The target is a PsbP C-terminal domain-containing protein from unclassified Deltaproteobacteria, possibly just one domain of it.

Target sequence: MLAVVLSLVFTSTQLIAQNDGQPVVNDLLGVTVSPPEGWELVKLPGNDKSIASYRHAESGSQLEVIGTKLINSDMTQVFFDTFHQSLLGADFVEYSAATDTKIGAIDGKQTEYSFEHTGLKLRVVVFSFTKDDSAFLVIGYFEDAKRDTYYESLKSLVDQLKFS

Starting minibinder sequence: MSEELERREGETSEERARRMIDDIRRRVEKKMEFNAYVVFGEPVDEEEVAEDITEEDYEVAERLKERFRRLR

Predicted structure:
Amino acid sequence: MLAVVLSLVFTSTQLIAQNDGQPVVNDLLGVTVSPPEGWELVKLPGNDKSIASYRHAESGSQLEVIGTKLINSDMTQVFFDTFHQSLLGADFVEYSAATDTKIGAIDGKQTEYSFEHTGLKLRVVVFSFTKDDSAFLVIGYFEDAKRDTYYESLKSLVDQLKFS
Amino acid sequence: MSEELERREGETSEERARRMIDDIRRRVEKKMEFNAYVVFGEPVDEEEVAEDITEEDYEVAERLKERFRRLR
Repeated sequence: MLAVVLSLVFTSTQLIAQNDGQPVVNDLLGVTVSPPEGWELVKLPGNDKSIASYRHAESGSQLEVIGTKLINSDMTQVFFDTFHQSLLGADFVEYSAATDTKIGAIDGKQTEYSFEHTGLKLRVVVFSFTKDDSAFLVIGYFEDAKRDTYYESLKSLVDQLKFS
Repeated sequence: MSEELERREGETSEERARRMIDDIRRRVEKKMEFNAYVVFGEPVDEEEVAEDITEEDYEVAERLKERFRRLR
């Protein structure tokens, strides 16, 4: 029974309604992600590393939780820098220097990036932290002008993370 | 004319913003998948990511890989 159900969770085009409102549990990384109010869980093609992805239908804003097991603590900064370089490679620039923040009781960093093309401005907000033997990134993609509005949902997502 | 971020006929500013967020997030994820593949050996759907990977992307990923190798 269960093996057939798992094979139906293909990495692309999963039916969102089956997971609407339900927490996402990742046993490998020991994390449970609760959906922010008003956001839809989505399955994005081509990214098996995403623990959970959410979309706000009206604004098109998106939130994502990514994580990986660390081979050792030295891998942590390389993992964060790999994502940093991925943003730079997609033509983002740093908007602000990384600042210290809290993810519940966990110390982490918050960094922001901006993108602008032909009058359209985007903002990306990244929380980065470690817990046990795992590293996590929690990311919000917003239109720049709406960053402050939807940042609250990103922070709620971050604050409601549960670790096991 | 290859500007996928340009306004399309009949598209509102709100529709453009939604499409741009989708396009940019996809681009970031493809870059991340490629970088993770090169740096950490993580599996990748090479057909989906190879289309958008530039020579500079390869150079950046190789530098990250060398940095990781030196830390081990």

Every structure and outcome here reflects a computer model's view of the interface, not a laboratory measurement.

Problem, round 1. Do the binder mutations Phe40Val and Arg67Ile damage the predicted interface?

Solution. Yes, predicted binding suffers greatly. Phe40, in the binder's first helix, lies against target Met75, Val78 and Phe79, while the smaller valine reaches only Met75. In the third helix, isoleucine cannot keep Arg67's salt bridge to target Asp81. Either loss could be responsible. The starting design remains the running best.

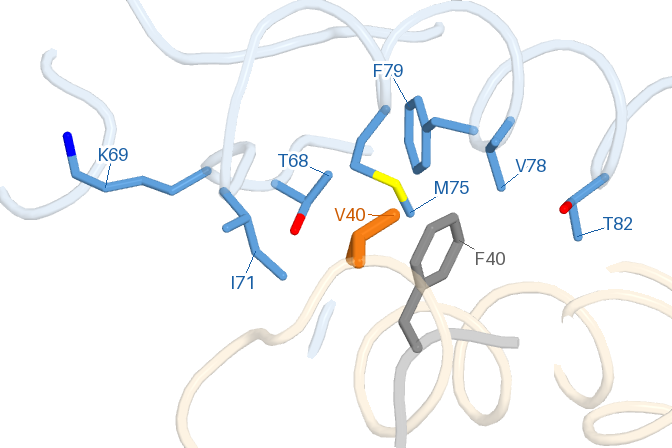
Phe40Val near target Met75, Val78 and Phe79, with the old side chain gray, the new one orange and target residues blue. Dashes in these pictures mark polar contacts in a single prediction; the text follows the consensus of the predictions, so the two can differ.

Problem, round 2. Relative to the running best, is Asp22Arg predicted to bind more tightly or loosely?

Solution. More tightly, and it becomes the running best. Surprisingly, this first-helix position gives up a salt bridge to target Arg55 and a hydrogen bond to target Gln62, which arginine only grazes. The benefit may be indirect: binder Ile21 trades target Leu122 for Ser61 and Tyr141, and binder Arg25 gains a hydrogen bond to target Ser53.

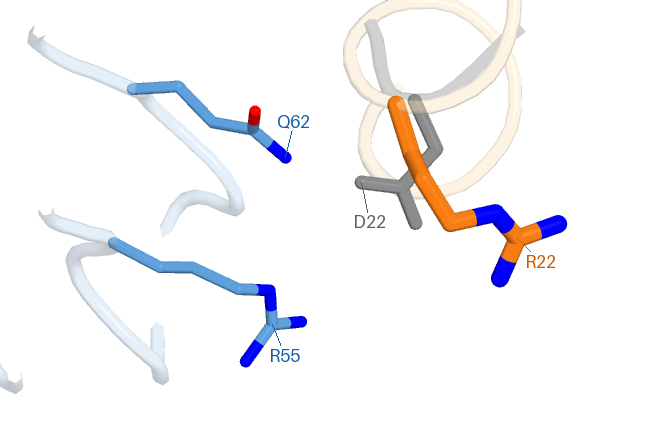
Asp22Arg with target Arg55 and Gln62.

Problem, round 3. Is Pro43Phe expected to let the binder engage the target more strongly?

Solution. No, less strongly, so it is dropped. Neither residue at this loop position holds a steady target contact, so contacts do not explain the result. Proline's rigidity may help shape the loop.

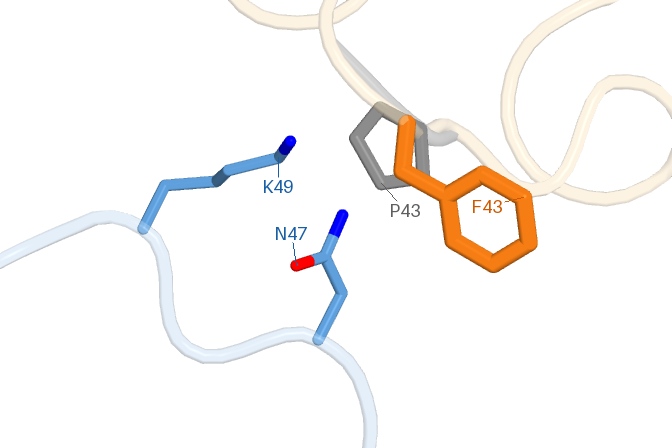
Pro43Phe with target Asn47 and Lys49.

Problem, round 4. In predicted binding, is the Met32Phe, Asp57Leu, Arg67Val variant an improvement or a regression?

Solution. A large regression, and the model cannot place this binder with confidence. In the running best, first-helix Met32 nestles against target Phe79, Thr82 and Phe83, where a rigid ring may fit poorly. Valine also rules out Arg67's salt bridge, while third-helix Asp57 only brushes target Gly89. Blame cannot be assigned, and none of these mutations is kept.

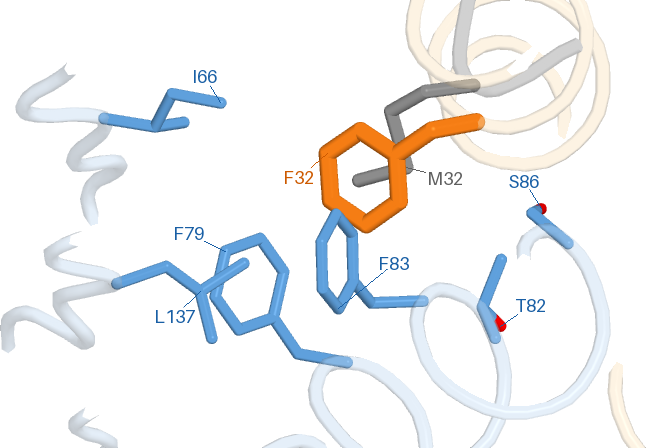
Met32Phe with target Phe79, Thr82, Phe83 and Ser86.

Problem, round 5. Assess whether Arg16Tyr, Ala17Gly and Asn35Ile damage predicted binding.

Solution. They don't; it is stable, and the running best stands. All lie in the first helix. Tyr16 loses arginine's hydrogen bonds to the backbone of target His117 and Thr118, but still bonds to Thr118 and rests on Leu120. Position 17 remains at the margin. Ile35 exchanges a hydrogen bond to target Ser86 for packing on Gln85, so gains and losses may cancel.

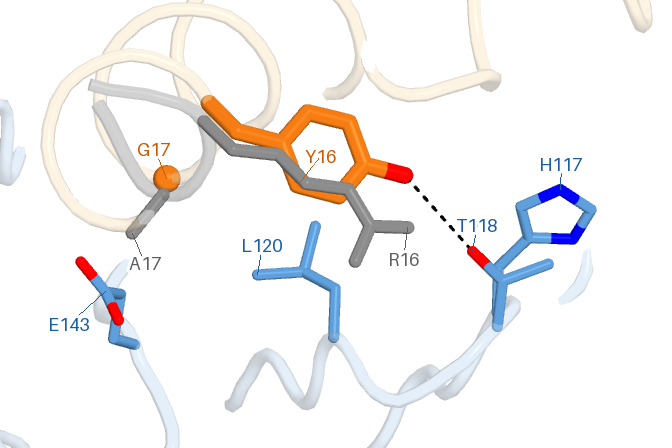
Arg16Tyr and Ala17Gly with target His117, Thr118, Leu120 and Glu143.

Problem, round 6. Can you tell whether Arg25Ala and Glu29Asp harm the interface?

Solution. No harm is predicted, but no gain either, so neither is kept. First-helix Arg25 loses hydrogen bonds to target Ser53 and Gln62 and a salt bridge to Glu64, with alanine touching only Tyr141. A turn away, Asp29 remains near the like-charged target Glu64 but hydrogen-bonds to Asn47. Either that compensates, or Arg25 matters less than its contacts suggest.

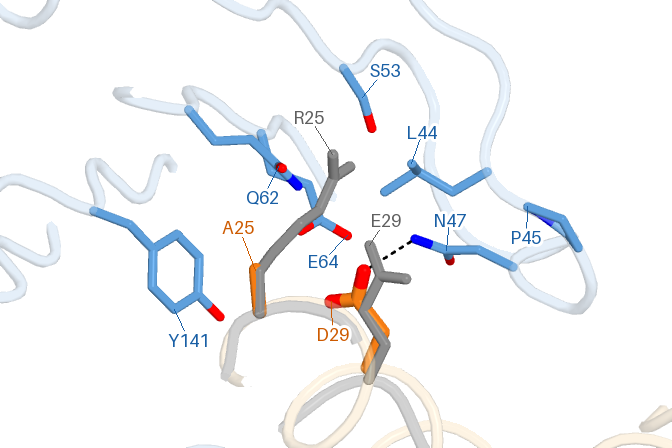
Arg25Ala and Glu29Asp with target Asn47, Ser53, Gln62, Glu64 and Tyr141.

Problem, round 7. Is the Ala17Ser, Val28Leu, Phe40Leu variant a tighter or looser predicted binder than the running best?

Solution. Much looser, and it is discarded. Leu40 scarcely reaches target Met75, abandoning the rest of phenylalanine's hydrophobic patch. In the middle of the first helix, Leu28 keeps target Phe83 and Leu87 but swaps Phe92 for Ser86 and Tyr141, and binder Met32 loses its backbone hydrogen bond to target Ser86. Ser17 settles against target Glu143. The loss at position 40 echoes round 1, though crowding at 28 may contribute.

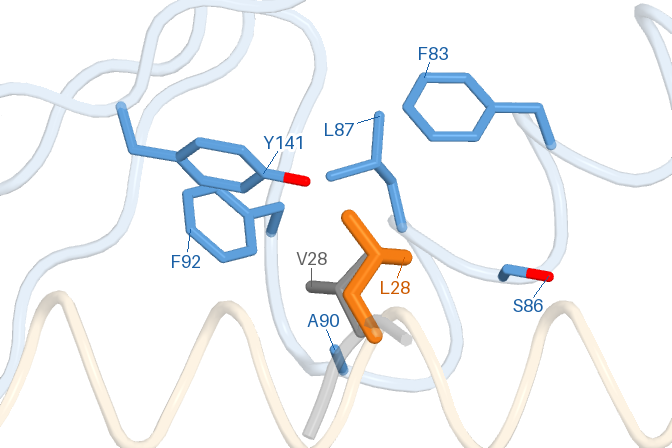
Val28Leu with target Phe83, Ser86, Leu87, Phe92 and Tyr141.

Problem, round 8. Will Arg67Pro strengthen predicted engagement with the target?

Solution. No, it weakens it greatly and is dropped. Proline still touches target Val78, but the salt bridge to Asp81 disappears, as with isoleucine. That bridge probably matters, although proline could also distort the third helix.

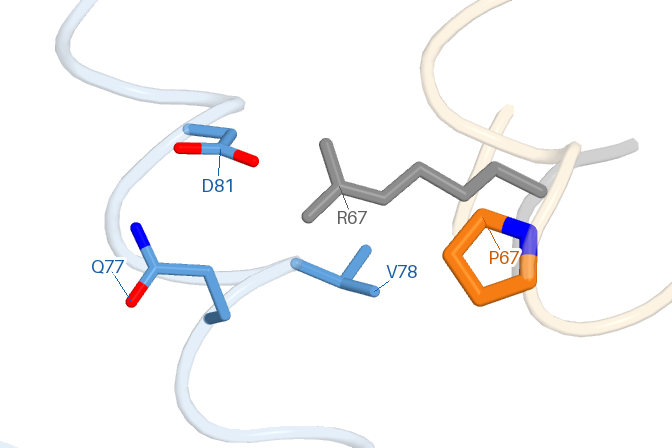
Arg67Pro with target Val78 and Asp81.

Problem, round 9. Is Leu64Glu a predicted improvement or regression over the running best?

Solution. A large regression, so leucine stays. From the third helix, Leu64 lies against target Asp81, Thr82 and Gln85. Glutamate loses this packing and brings a negative charge close to Asp81, and both effects probably hurt.

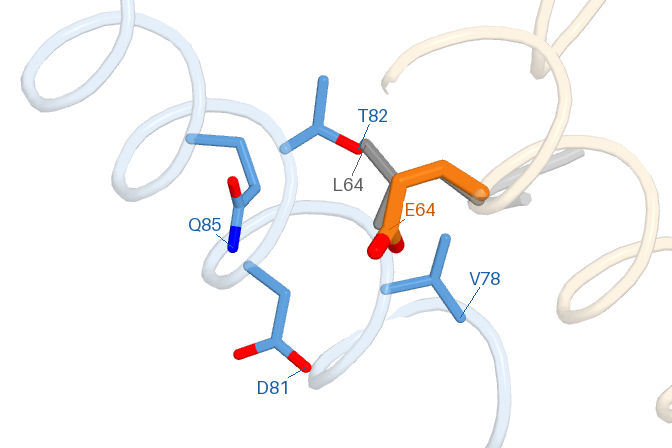
Leu64Glu with target Asp81, Thr82 and Gln85.

Problem, round 10. Judge whether Val28Phe and Phe68Tyr damage predicted binding.

Solution. They do, and both are dropped. Like leucine, Phe28 leaves target Phe92 for Ser86 and Tyr141, and binder Met32 again loses its backbone hydrogen bond. The repetition suggests that extra bulk shifts the first helix. In the third helix, Tyr68 gains a hydrogen bond to target Asp81 but leaves Met75, and its share of the decline is unknown.

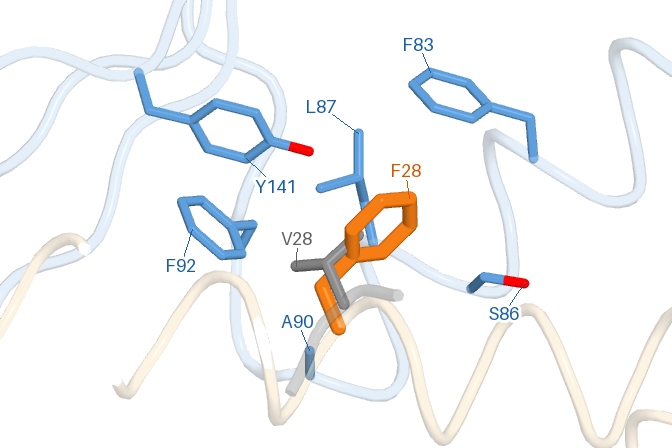
Val28Phe with target Phe83, Ser86, Leu87, Phe92 and Tyr141.

Problem, round 11. Would Glu33Ala and Asn35Tyr damage the interface?

Solution. No, they are predicted to benefit binding, and both join Asp22Arg in the running best. Tyr35 gives up asparagine's hydrogen bond but spreads across Thr82, Gln85 and Ser86 on the target helix, covering more than isoleucine does. Also in the first helix, Glu33 has no steady contact and alanine just grazes target Asn47. The broad ring is a plausible source of the gain, but it is not tested alone.

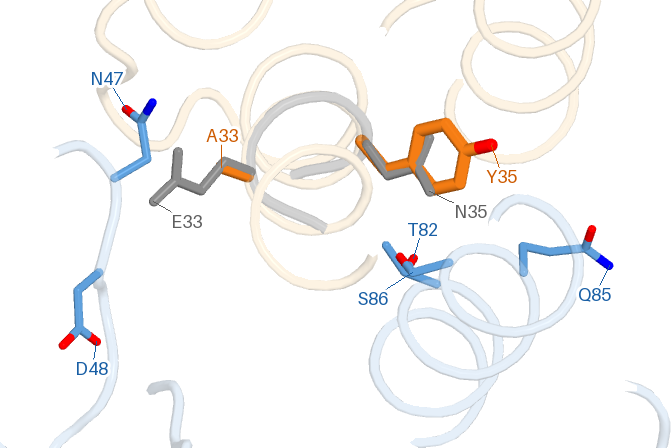
Asn35Tyr and Glu33Ala with target Asn47, Thr82, Gln85 and Ser86.

Problem, round 12. Against the running best, do Arg25Ala and Lys31Pro make a tighter or looser predicted binder?

Solution. A far looser one, so neither is kept. Ala25 again retains only target Tyr141. Lys31 rests on target Ser86 and Gly89, whereas proline hardly meets Ser86 and may kink the first helix. Since Arg25Ala is tolerated in round 6, albeit alongside a different mutation, proline is the likelier cause.

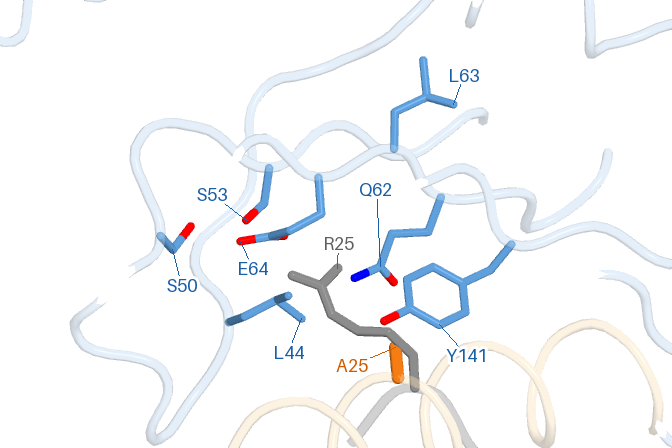
Arg25Ala with target Ser53, Gln62, Glu64 and Tyr141.

Problem, round 13. Is Arg16Trp expected to make the binder hold the target more strongly?

Solution. No, about as strongly, so arginine stays. Tryptophan replaces the hydrogen bonds to target His117 and Thr118 with packing on Leu120. Those bonds appear replaceable, at least by a large ring.

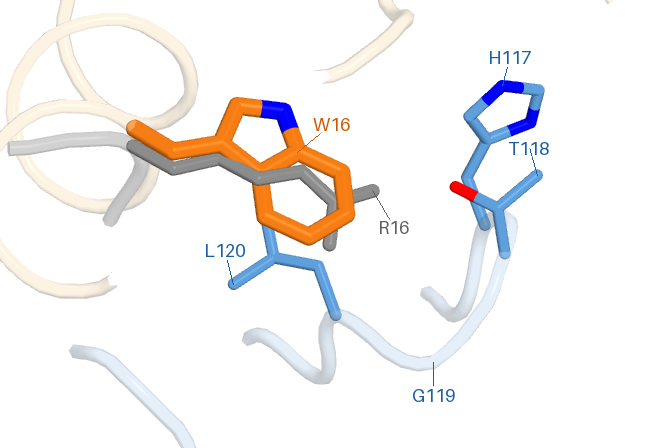
Arg16Trp with target His117, Thr118 and Leu120.

Problem, round 14. For predicted binding, are Arg16His and Asp45Val an improvement or a regression?

Solution. A regression, and both are discarded. His16 makes the same trade as tryptophan, though its smaller ring may compensate less. In a binder loop, Val45 reaches target Gly46 where aspartate has no steady contact, while binder Arg25 stops packing on target Glu64. The contacts do not single out a cause.

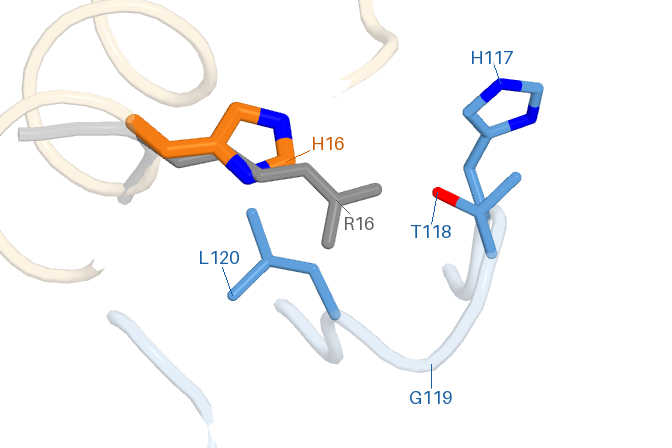
Arg16His with target His117, Thr118 and Leu120.

Problem, round 15. Assess whether Leu5Gln, Phe40His and Glu48Lys impair predicted binding.

Solution. They do, so the running best stands. His40, more polar than phenylalanine, loses hold of target Met75, Val78 and Phe79, which suggests that a ring alone is insufficient. In the second helix, Lys48 loses glutamate's contact with target Gly46, while loop position 5 only skims the target either way. Position 40 is again a suspect, without being isolated.

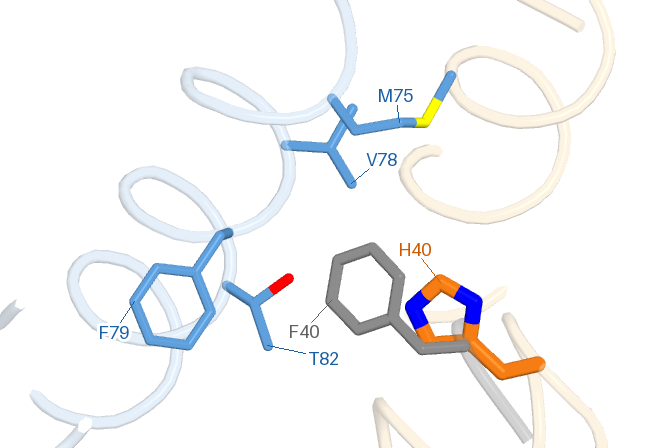
Phe40His with target Met75, Val78 and Phe79.

Problem, round 16. Can you say whether Arg22Lys and Val49Glu damage the interface?

Solution. Yes, predicted binding suffers, and both are dropped. Lysine grazes target Gln62 just as arginine does, and second-helix position 49 has no steady contact before or after. Direct contacts explain little, although binder Arg25 loses its hydrogen bond to target Ser53 and its packing on Glu64.

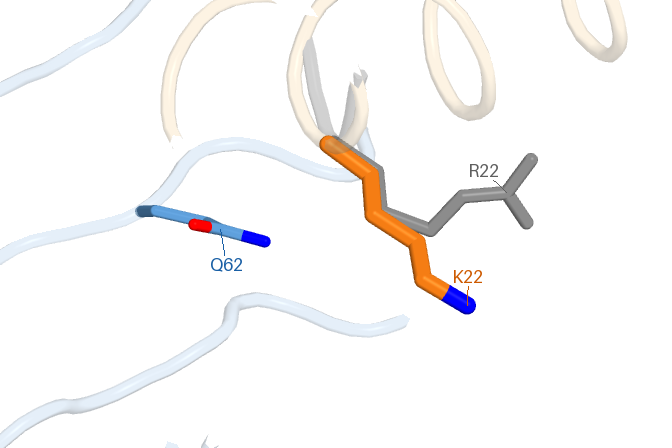
Arg22Lys with target Gln62.

Problem, round 17. Is the Glu29Met, Ala36Asn, Phe68Trp variant predicted to be tighter or looser than the running best?

Solution. Tighter, and all are kept. Met29 removes a negative charge near target Glu64, packs on Asn47, Glu64 and Ile66, and forms a backbone hydrogen bond with Asn47. Further along the first helix, where Ala36 hardly reaches target Thr82, asparagine hydrogen-bonds to it and touches Phe79. Trp68 extends phenylalanine's contact with target Ile71 and Met75 to Asp74 and Val78. Any of these could help, and the gain comes despite binder Arg25 losing its hydrogen bonds to target Ser53 and Gln62.

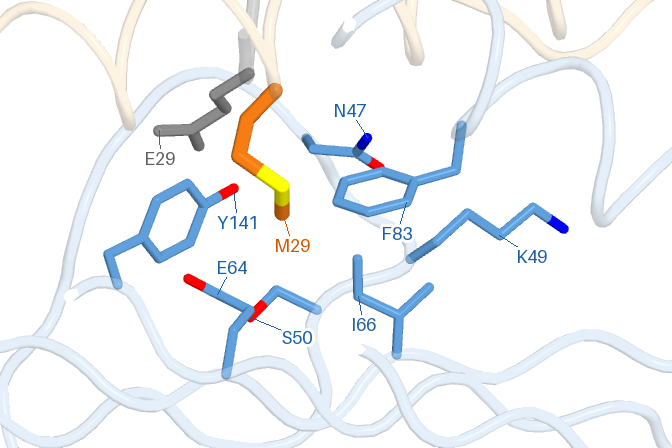
Glu29Met with target Asn47, Glu64 and Ile66.

The best design overall carries Asp22Arg, Glu29Met, Glu33Ala, Asn35Tyr, Ala36Asn and Phe68Trp. Its interface is modelled with confidence, and it is predicted to bind far better than the starting design.

Final sequence: MSEELERREGETSEERARRMIRDIRRRVMKKMAFYNYVVFGEPVDEEEVAEDITEEDYEVAERLKERWRRLR

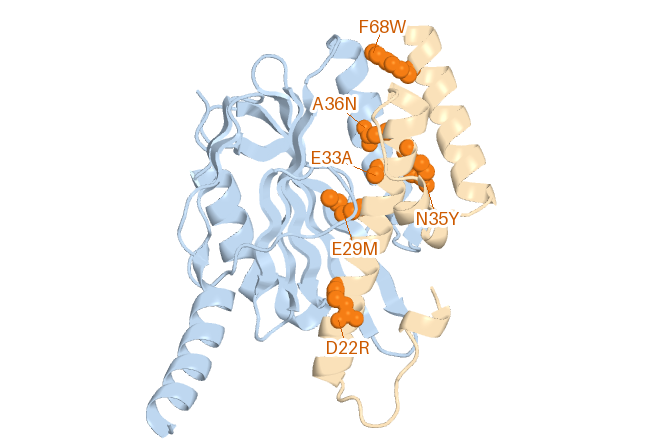
The final complex, with the target pale blue, the binder pale orange and side chains that differ from the start as orange spheres.

The predictions favor a binder whose first helix lays hydrophobic side chains across the target's strands and adjoining helix. Binder Met20, Ile21 and Ile24, never mutated here, together cover target Phe92, Phe115, Leu120, Leu122 and Phe142. Compact Val28 and flexible Met32 meet target Phe83, and Phe40 covers target Met75, Val78 and Phe79. From the third helix, the predictions favor nonpolar Leu64 and positive Arg67 near target Asp81.

They also favor Arg22, perhaps indirectly, and, as parts of combinations, Met29 with Asn36 and Trp68, and Ala33 with Tyr35. Position 16 accepts arginine or a large aromatic ring.

The predictions disfavor a negative charge at 64, proline at helical position 67 and probably 31, and phenylalanine in place of Pro43. On evidence from combined mutations, they also argue against extra bulk at 28, a smaller or more polar side chain at 40, and uncharged aliphatic residues at 67.